Student: How does a binder grip a site where acidic helix side chains, hydrophobic residues and an exposed strand edge lie side by side? Ours belongs to a bacterial YCII-related domain-containing protein, and the binder is a nanobody.

Target: MPQYAVVAYDYTDAEALDRRLANREAHLAGVRALAQEGCFLSGGAILDDNGKMVGSSAHFQFADRQALEAWLEIEPYMTGRVWERVDIREVKLFDPST

Starting nanobody: QVQLVESGGGSVQPGESLRLSCQASGRGSNFNNMAWYRQAPGKQRELVARIRINGAMIYGDSAWGRFTISRDNTRNTVYLQMTSLNVEDTAVYYCNGAVSASDTTKSKLKYWGRGTQVTVSS

Folding the sequences together gives this model.
């Protein structure tokens, strides 16, 4: 199953963090559902020098790129104007248990 | 009725820049999502970048730090600024529009331009 690195950057306006916090529960619910399906592998918030959340970095696996894109279309941080830019790259993750 | 017309393609040398434009027109052309795809000879069409009407952007592998998508909603136009072009960027670039922001499945109305050729060669 193809693996993807997703690096997202939040909007930088004064209300950007408030929108992230307002959408956080819905976002985490979606990520937990993906983890139960084996599609979310790892990830978390990107922090600035003061510990403020300014983005996200995560690893996923999906059947193909189209499945990842379909998930992004309904992702609460996309629809809620939290993520301004999302960069996607196919990756091959090292499994340290082998 | 709905038309997507690409422009700005052409032949350039490696390292140069191009700016593609796509004008959407006709009834129903106020798309929630607009995107650039490309298809090189012998390869499948791939997403380069997509931009939502709220301004959120998605970049694929091919754009990795070199390309910027933008849109002008008053002109119903989407742009792709391409910099640091290399031979592997040679392809037909297609504009795409989709009318639904909440559902981008294959069964929803999606519109395609005819494409503009970009050729990078020394």
């Amino acid at each position: 199953m193809p693996q993807y690195a997703v690096v997202a950057y939040d909007y930088t306006d004064a209300e950007a963090l408030d929108r992230r916090l307002a959408n956080r529960e819905a976002h985490l619910a979606g990520v937990r559902a993906l983890a139960q399906e084996g599609c979310f592998l790892s990830g978390g918030a990107i922090l600035d020098d003061n510990g403020k959340m300014v983005g996200s970095s995560a690893h996923f696996q999906f059947a193909d790129r189209q499945a990842l894109e379909a998930w992004l279309e309904i992702e609460p941080y996309m629809t809620g104007r939290v993520w301004e830019r999302v960069d996607i790259r196919e990756v091959k993750l090292f499994d340290p248990s082998t | 009725q709905v038309q997507l017309v690409e422009s700005g393609g052409g032949s350039v040398q490696p390292g140069e820049s191009l700016r593609l434009s796509c004008q959407a027109s006709g009834r129903g052309s106020n798309f929630n999502n607009m995107a650039w795809y490309r298809q090189a000879p012998g390869k499948q069409r791939e997403l380069v970048a997509r931009i939502r009407i709220n301004g959120a952007m998605i970049y694929g592998d091919s754009a990795w730090g070199r390309f910027t998508i933008s849109r002008d909603n008053t002109r119903n136009t989407v742009y792709l600024q391409m910099t640091s072009l290399n031979v592997e960027d040679t392809a037909v670039y297609y504009c795409n529009g989709a009318v639904s922001a909440s559902d981008t499945t294959k069964s929803k109305l999606k519109y395609w331009g005819r494409g503009t050729q970009v050729t990078v060669s020394s």

Tutor: It has to complement charge, cover greasy surface and satisfy backbone hydrogen bonds at once. Initially, binder R50 and R52 form salt bridges to target E73, binder I58 rests against target L72, M78 and I88, and binder M57 and Y59 pair with the target strand running from E84 to I88. Numbering is sequential along each chain, with no antibody scheme. Every structure here, and every gain, loss or tie, is a computed estimate rather than a measurement.

Student: What does R50F+Y59L do to the nanobody?

Tutor: Predicted affinity decreases, and no reliable pose emerges. Phenylalanine cannot replace the salt bridges from binder R50 to target E69 and E73. Leucine could keep the backbone pairing of binder Y59, but lacks the ring lying on target R85. Either loss could matter.

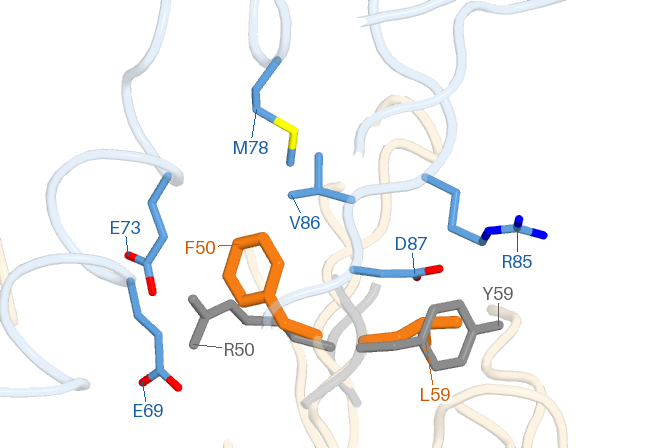
Binder R50F+Y59L near target E69, E73 and R85, with old side chains gray, new ones orange and target residues blue. These views use one predicted model apiece and draw its polar contacts as dashes; the text counts only contacts that most of the models share.

Student: And N54D+G55L+I58L?

Tutor: It ranks lower than the start, with its placement uncertain. In CDR2, the mutations add charge near target R81, bulk near target Y11, and different branching against target L72, M78 and I88. Even swapping isoleucine for leucine may disturb a close fit.

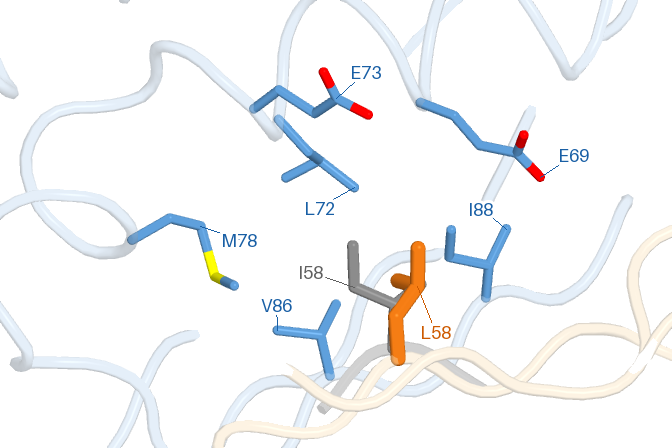
Binder I58L among target L72, M78 and I88.

Student: How about R50H+G55A?

Tutor: Predicted affinity falls sharply, and the complex cannot be modelled with confidence. Histidine is shorter than arginine and mostly neutral, a poor partner for target E69 and E73. Binder G55 only grazes the target, but may allow a turn that alanine strains.

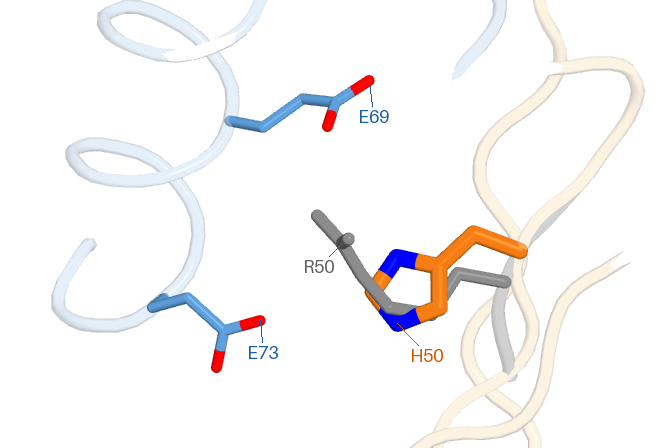
Binder R50H beside target E69 and E73.

Student: What happens with R52L+S107E?

Tutor: Predicted affinity increases, making this the running best. Binder position 52 trades its salt bridge with target E73 for packing against target M78, although binder A56 loses a backbone hydrogen bond to target Y11. Position 107 in CDR3 has no lasting contact either way. Covering methionine with leucine is the likelier benefit, though the pair isn't separated.

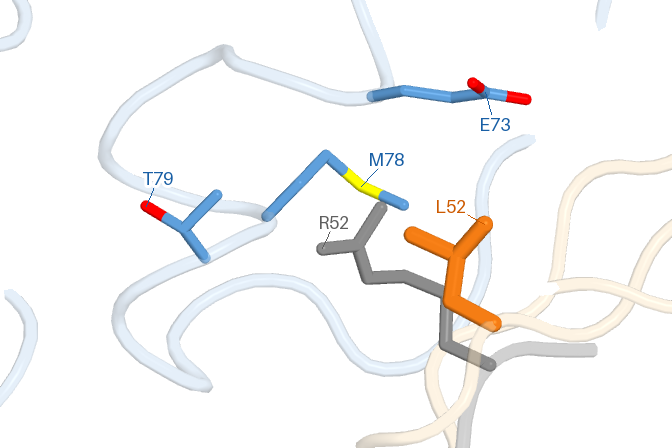
Binder R52L near target E73, M78 and T79.

Student: Building on that, N33R+Y59K?

Tutor: It ranks far lower, without a trustworthy pose. Binder N33 in CDR1 hydrogen-bonds to target E73, and arginine may be too long for that spot. Lysine at binder 59 replaces a ring with a positive charge beside target R85, inviting repulsion.

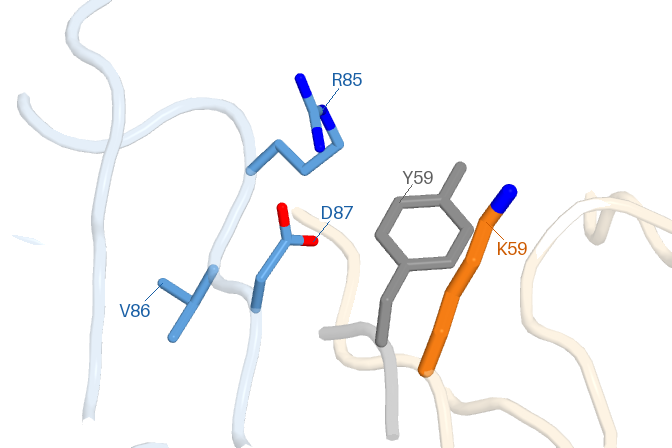
Binder Y59K beside target R85, V86 and D87.

Student: Where does A56E+I58T land?

Tutor: Far below the running best, with no dependable binding mode. Glutamate brings negative charge near target E84 and M78, while threonine offers target L72, M78 and I88 a smaller, more polar partner. Both seem ill suited to their neighbours.

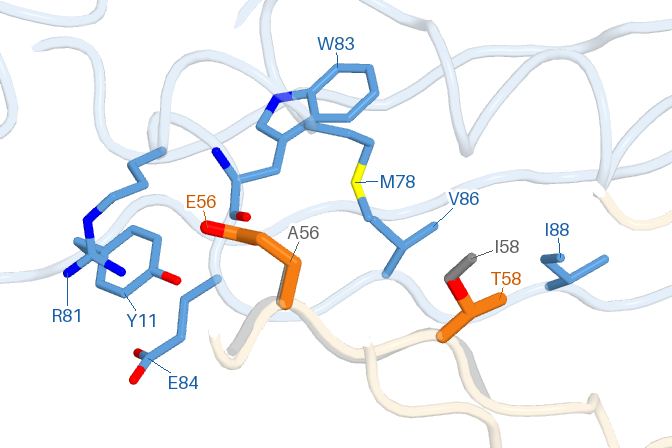
Binder A56E+I58T, laid onto the earlier design's pose, near target M78, E84 and I88.

Student: What about R50H+L52K?

Tutor: There is a large decrease in predicted affinity. Binder K52 bridges to target E73 and still touches M78, but binder H50 gives up the bridges to target E69 and E73. Binder N54 also loses a hydrogen bond to the target M78 backbone. A neighbouring lysine apparently cannot stand in for R50.

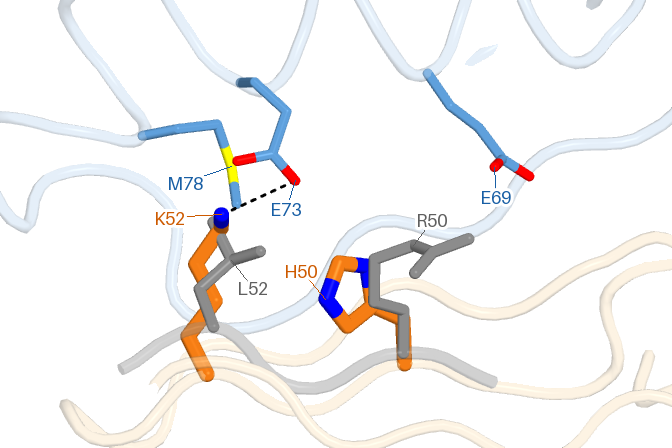
Binder R50H+L52K facing target E69, E73 and M78.

Student: And A98R+A101P, in CDR3?

Tutor: This ranks higher and becomes the running best. Neither alanine had a steady contact. Now binder R98 forms a salt bridge with target E73 and binder P101 brushes it, while binder L52 slips off target M78. The added charge pairing plausibly helps, and proline may also stiffen the loop.

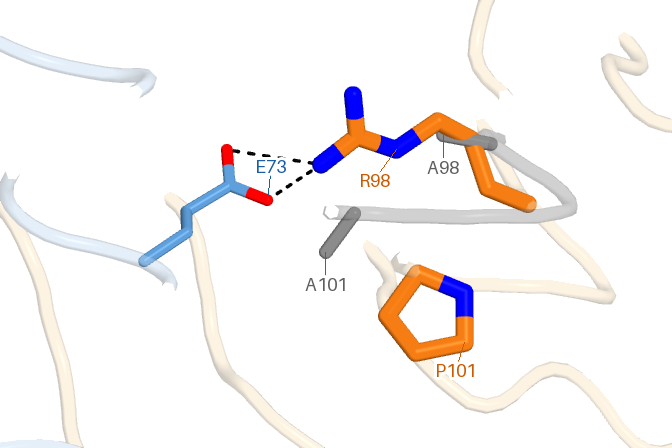
Binder A98R+A101P beside target E73.

Student: How does R50Y+G55D+A56W fare?

Tutor: Predicted affinity drops steeply, leaving the pose unresolved. Tyrosine removes a salt bridge to target E73, aspartate adds charge near target E84, and tryptophan may overfill the space where binder A56 meets target M78.

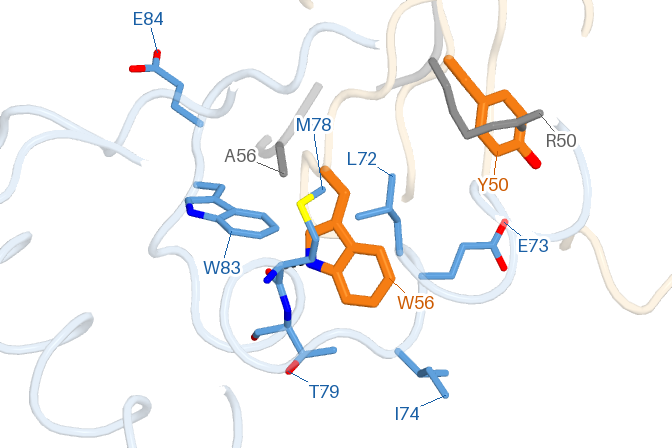
Binder R50Y+A56W near target E73, M78 and W83.

Student: What comes of L52F+I58T?

Tutor: It ranks lower. Binder F52 reaches target M78 as well as E73, but T58 rests on target V86 instead of L72, M78 and I88. I infer that the ring cannot repay the hydrophobic packing lost with isoleucine.

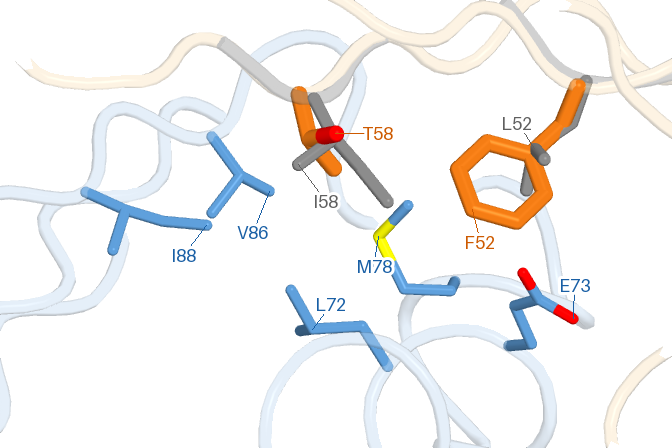
Binder L52F+I58T among target L72, M78, V86 and I88.

Student: And N33Y+L52T+G55M?

Tutor: A much lower rank, and no credible docking. Tyrosine enlarges the binder's hydrogen-bond partner for target E73, threonine shortens the side chain lying against that glutamate, and methionine replaces the flexible glycine. Their effects can't be untangled.

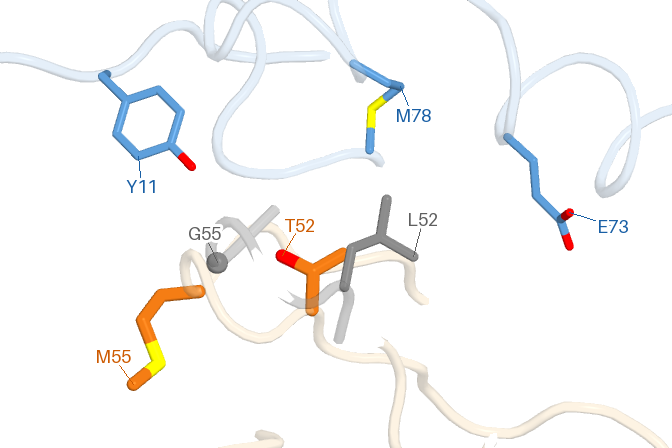
Binder L52T+G55M near target Y11, E73 and M78.

Student: What if it's N33Y+I58S?

Tutor: Predicted affinity decreases greatly, and the pose is again doubtful. Serine is probably too small and polar to cover target L72, M78 and I88, while tyrosine may crowd target E73 where asparagine hydrogen-bonded.

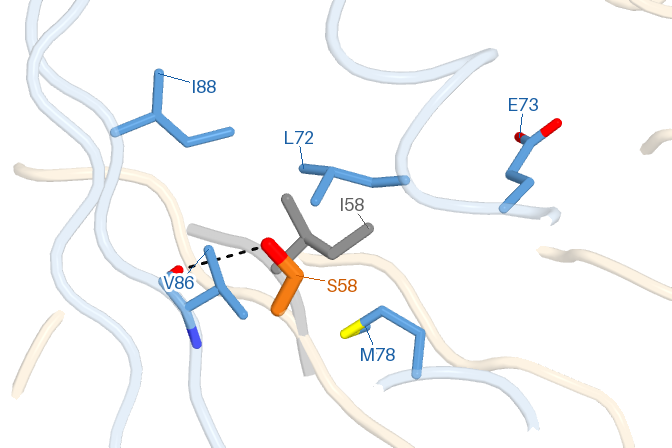
Binder I58S near target L72, M78 and I88.

Student: How about R50I+A56G+I58T?

Tutor: That ranks far lower. Binder I50 only skims target E73, G56 exchanges packing on target M78 for a backbone hydrogen bond to Y11, and T58 touches target V86 and I88 but leaves L72 and M78. Binder L52 regains target M78, seemingly too little to offset the lost charge and packing.

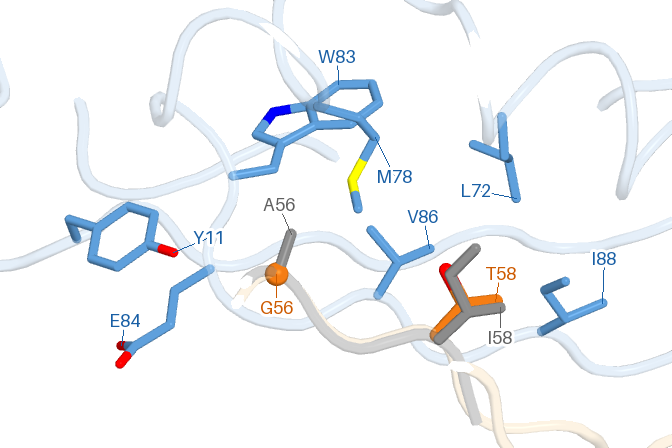
Binder A56G+I58T near target Y11, M78, V86 and I88.

Student: What does N33S+A56P+M57Q give?

Tutor: An increase in predicted affinity, so it carries forward as the running best. Binder S33 keeps the hydrogen bond to target E73, and P56 stays against target M78. Binder Q57 loses methionine's packing but retains backbone pairing with target E84 and V86. Elsewhere, binder N32 and Y37 gain hydrogen bonds to target E73 and E69 respectively, and L52 returns to target M78. Perhaps a smaller serine and a stiffer turn let the interface settle, but no single mutation can claim the credit.

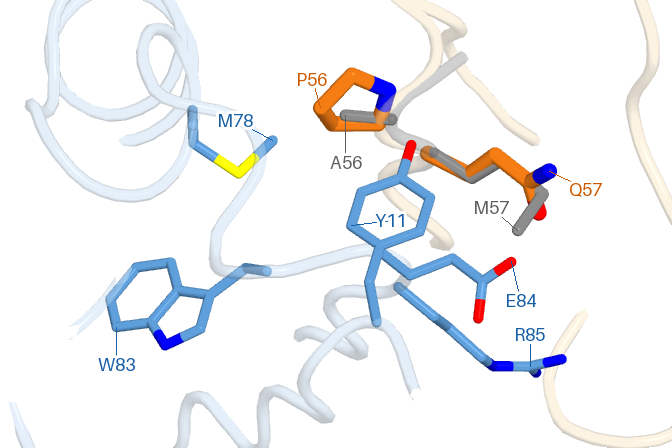
Binder A56P+M57Q near target M78, E84 and R85.

Student: Then N32Y+S102L?

Tutor: Predicted affinity is about unchanged, so the running best stays. Binder Y32 hydrogen-bonds to the backbone of target E73, replacing asparagine's bond to that residue, and L102 newly touches target I74. An extra contact need not bring a net gain.

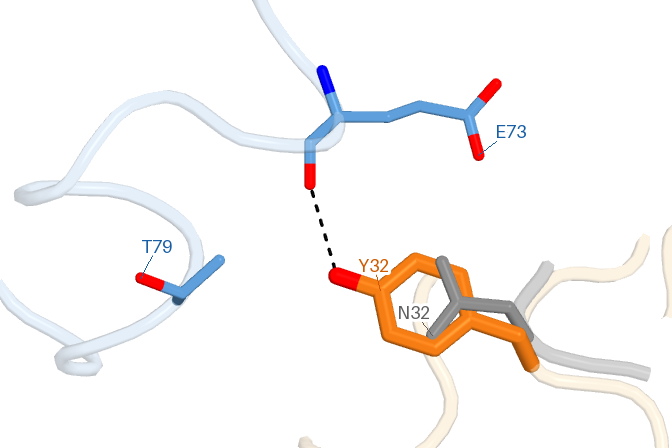
Binder N32Y near target E73 and T79.

Student: And D103P+K110N?

Tutor: It ranks about level and isn't kept. Neither CDR3 position holds a steady contact before or after, which may explain the indifference.

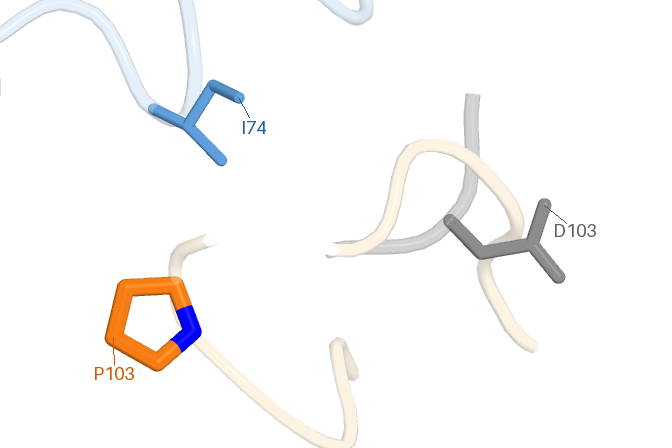
Binder D103P near target I74, with the old binder laid onto the new pose.

Student: What is the outcome of N54E+G55K?

Tutor: Predicted affinity decreases markedly. Binder E54 stays against target R81 but loses asparagine's hydrogen bonds to the backbone of target M78 and T79. That makes chemical sense, since an amide can donate to carbonyls and a carboxylate cannot. Binder K55 adds only glancing contact, and hydrogen bonds from binder N32 to target E73 and binder W64 to target D87 disappear.

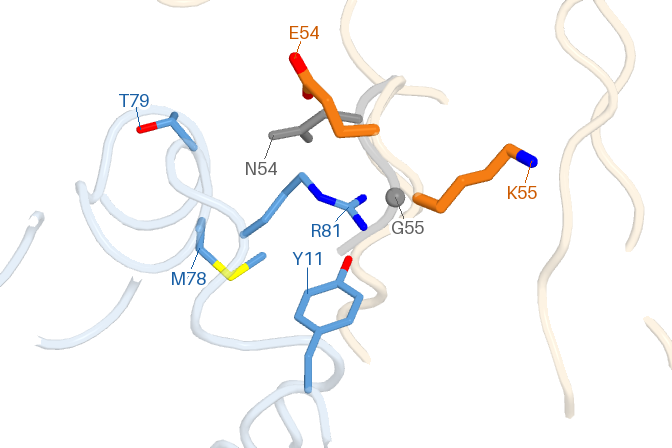
Binder N54E+G55K near target M78, T79 and R81.

Student: How does S33H+P56F compare?

Tutor: It ranks much lower, with no convincing pose. Both put aromatic rings where compact residues sat, serine against target E73 and proline against target M78, so crowding is a reasonable guess.

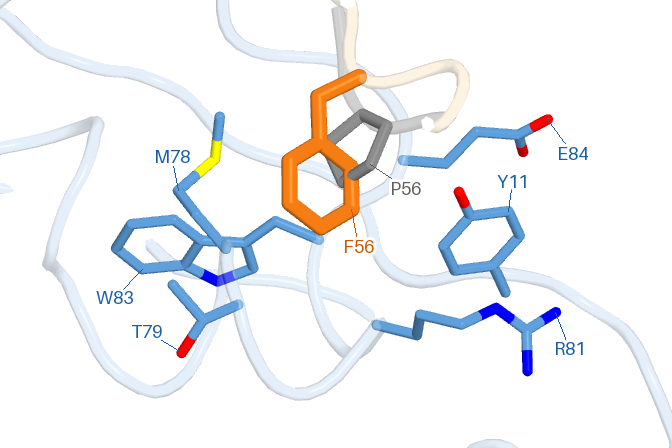
Binder P56F near target M78, W83 and E84.

Student: And L52K+N54D+G55Y?

Tutor: Predicted affinity is far lower. The binder shifts: K52 bridges to target E73 but leaves M78, D54 loses its hydrogen bonds to target M78, T79 and R81, and Y55 lies against target E73 and M78. Binder P56 gains packing, but binder N32, S33 and Y37 lose their bonds to the target's helix glutamates. The new contacts seem to cost more than they return.

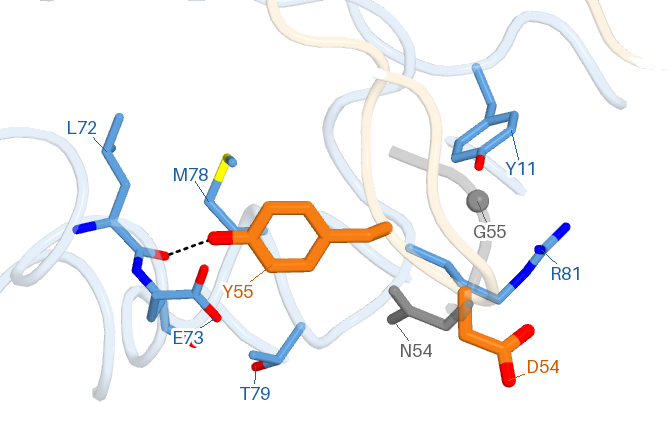
Binder N54D+G55Y near target E73, M78 and R81.

Student: Which design comes out best overall?

Tutor: The one combining R52L+S107E, A98R+A101P and N33S+A56P+M57Q. It ranks far above the start, with a confidently predicted interface.

Final nanobody: QVQLVESGGGSVQPGESLRLSCQASGRGSNFNSMAWYRQAPGKQRELVARILINGPQIYGDSAWGRFTISRDNTRNTVYLQMTSLNVEDTAVYYCNGRVSPSDTTKEKLKYWGRGTQVTVSS

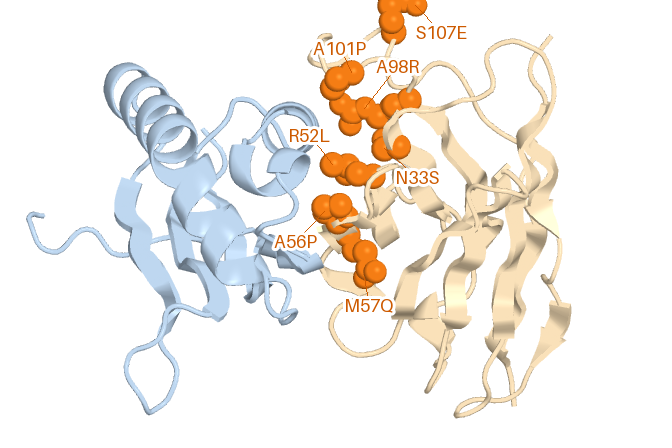
The whole final complex, target pale blue and binder pale orange, with side chains that differ from the start as orange spheres.

Student: So what does this target want?

Tutor: The predictions favor surrounding target E73 with arginines at binder 50 and 98 and small hydrogen-bond donors such as S33. Around target M78 they favor compact hydrophobic residues: binder L52, P56 and especially I58, which also reaches target L72 and I88. They favor an amide at binder 54 for the target's loop backbone, and strand pairing through binder 57 and 59, with tyrosine lying on target R85.

Mutations always came in groups, so each preference is an inference. Still, the predictions argue against replacing binder R50, G55, I58 or Y59, putting an acid at 54, or placing bulky side chains at 33 or 56.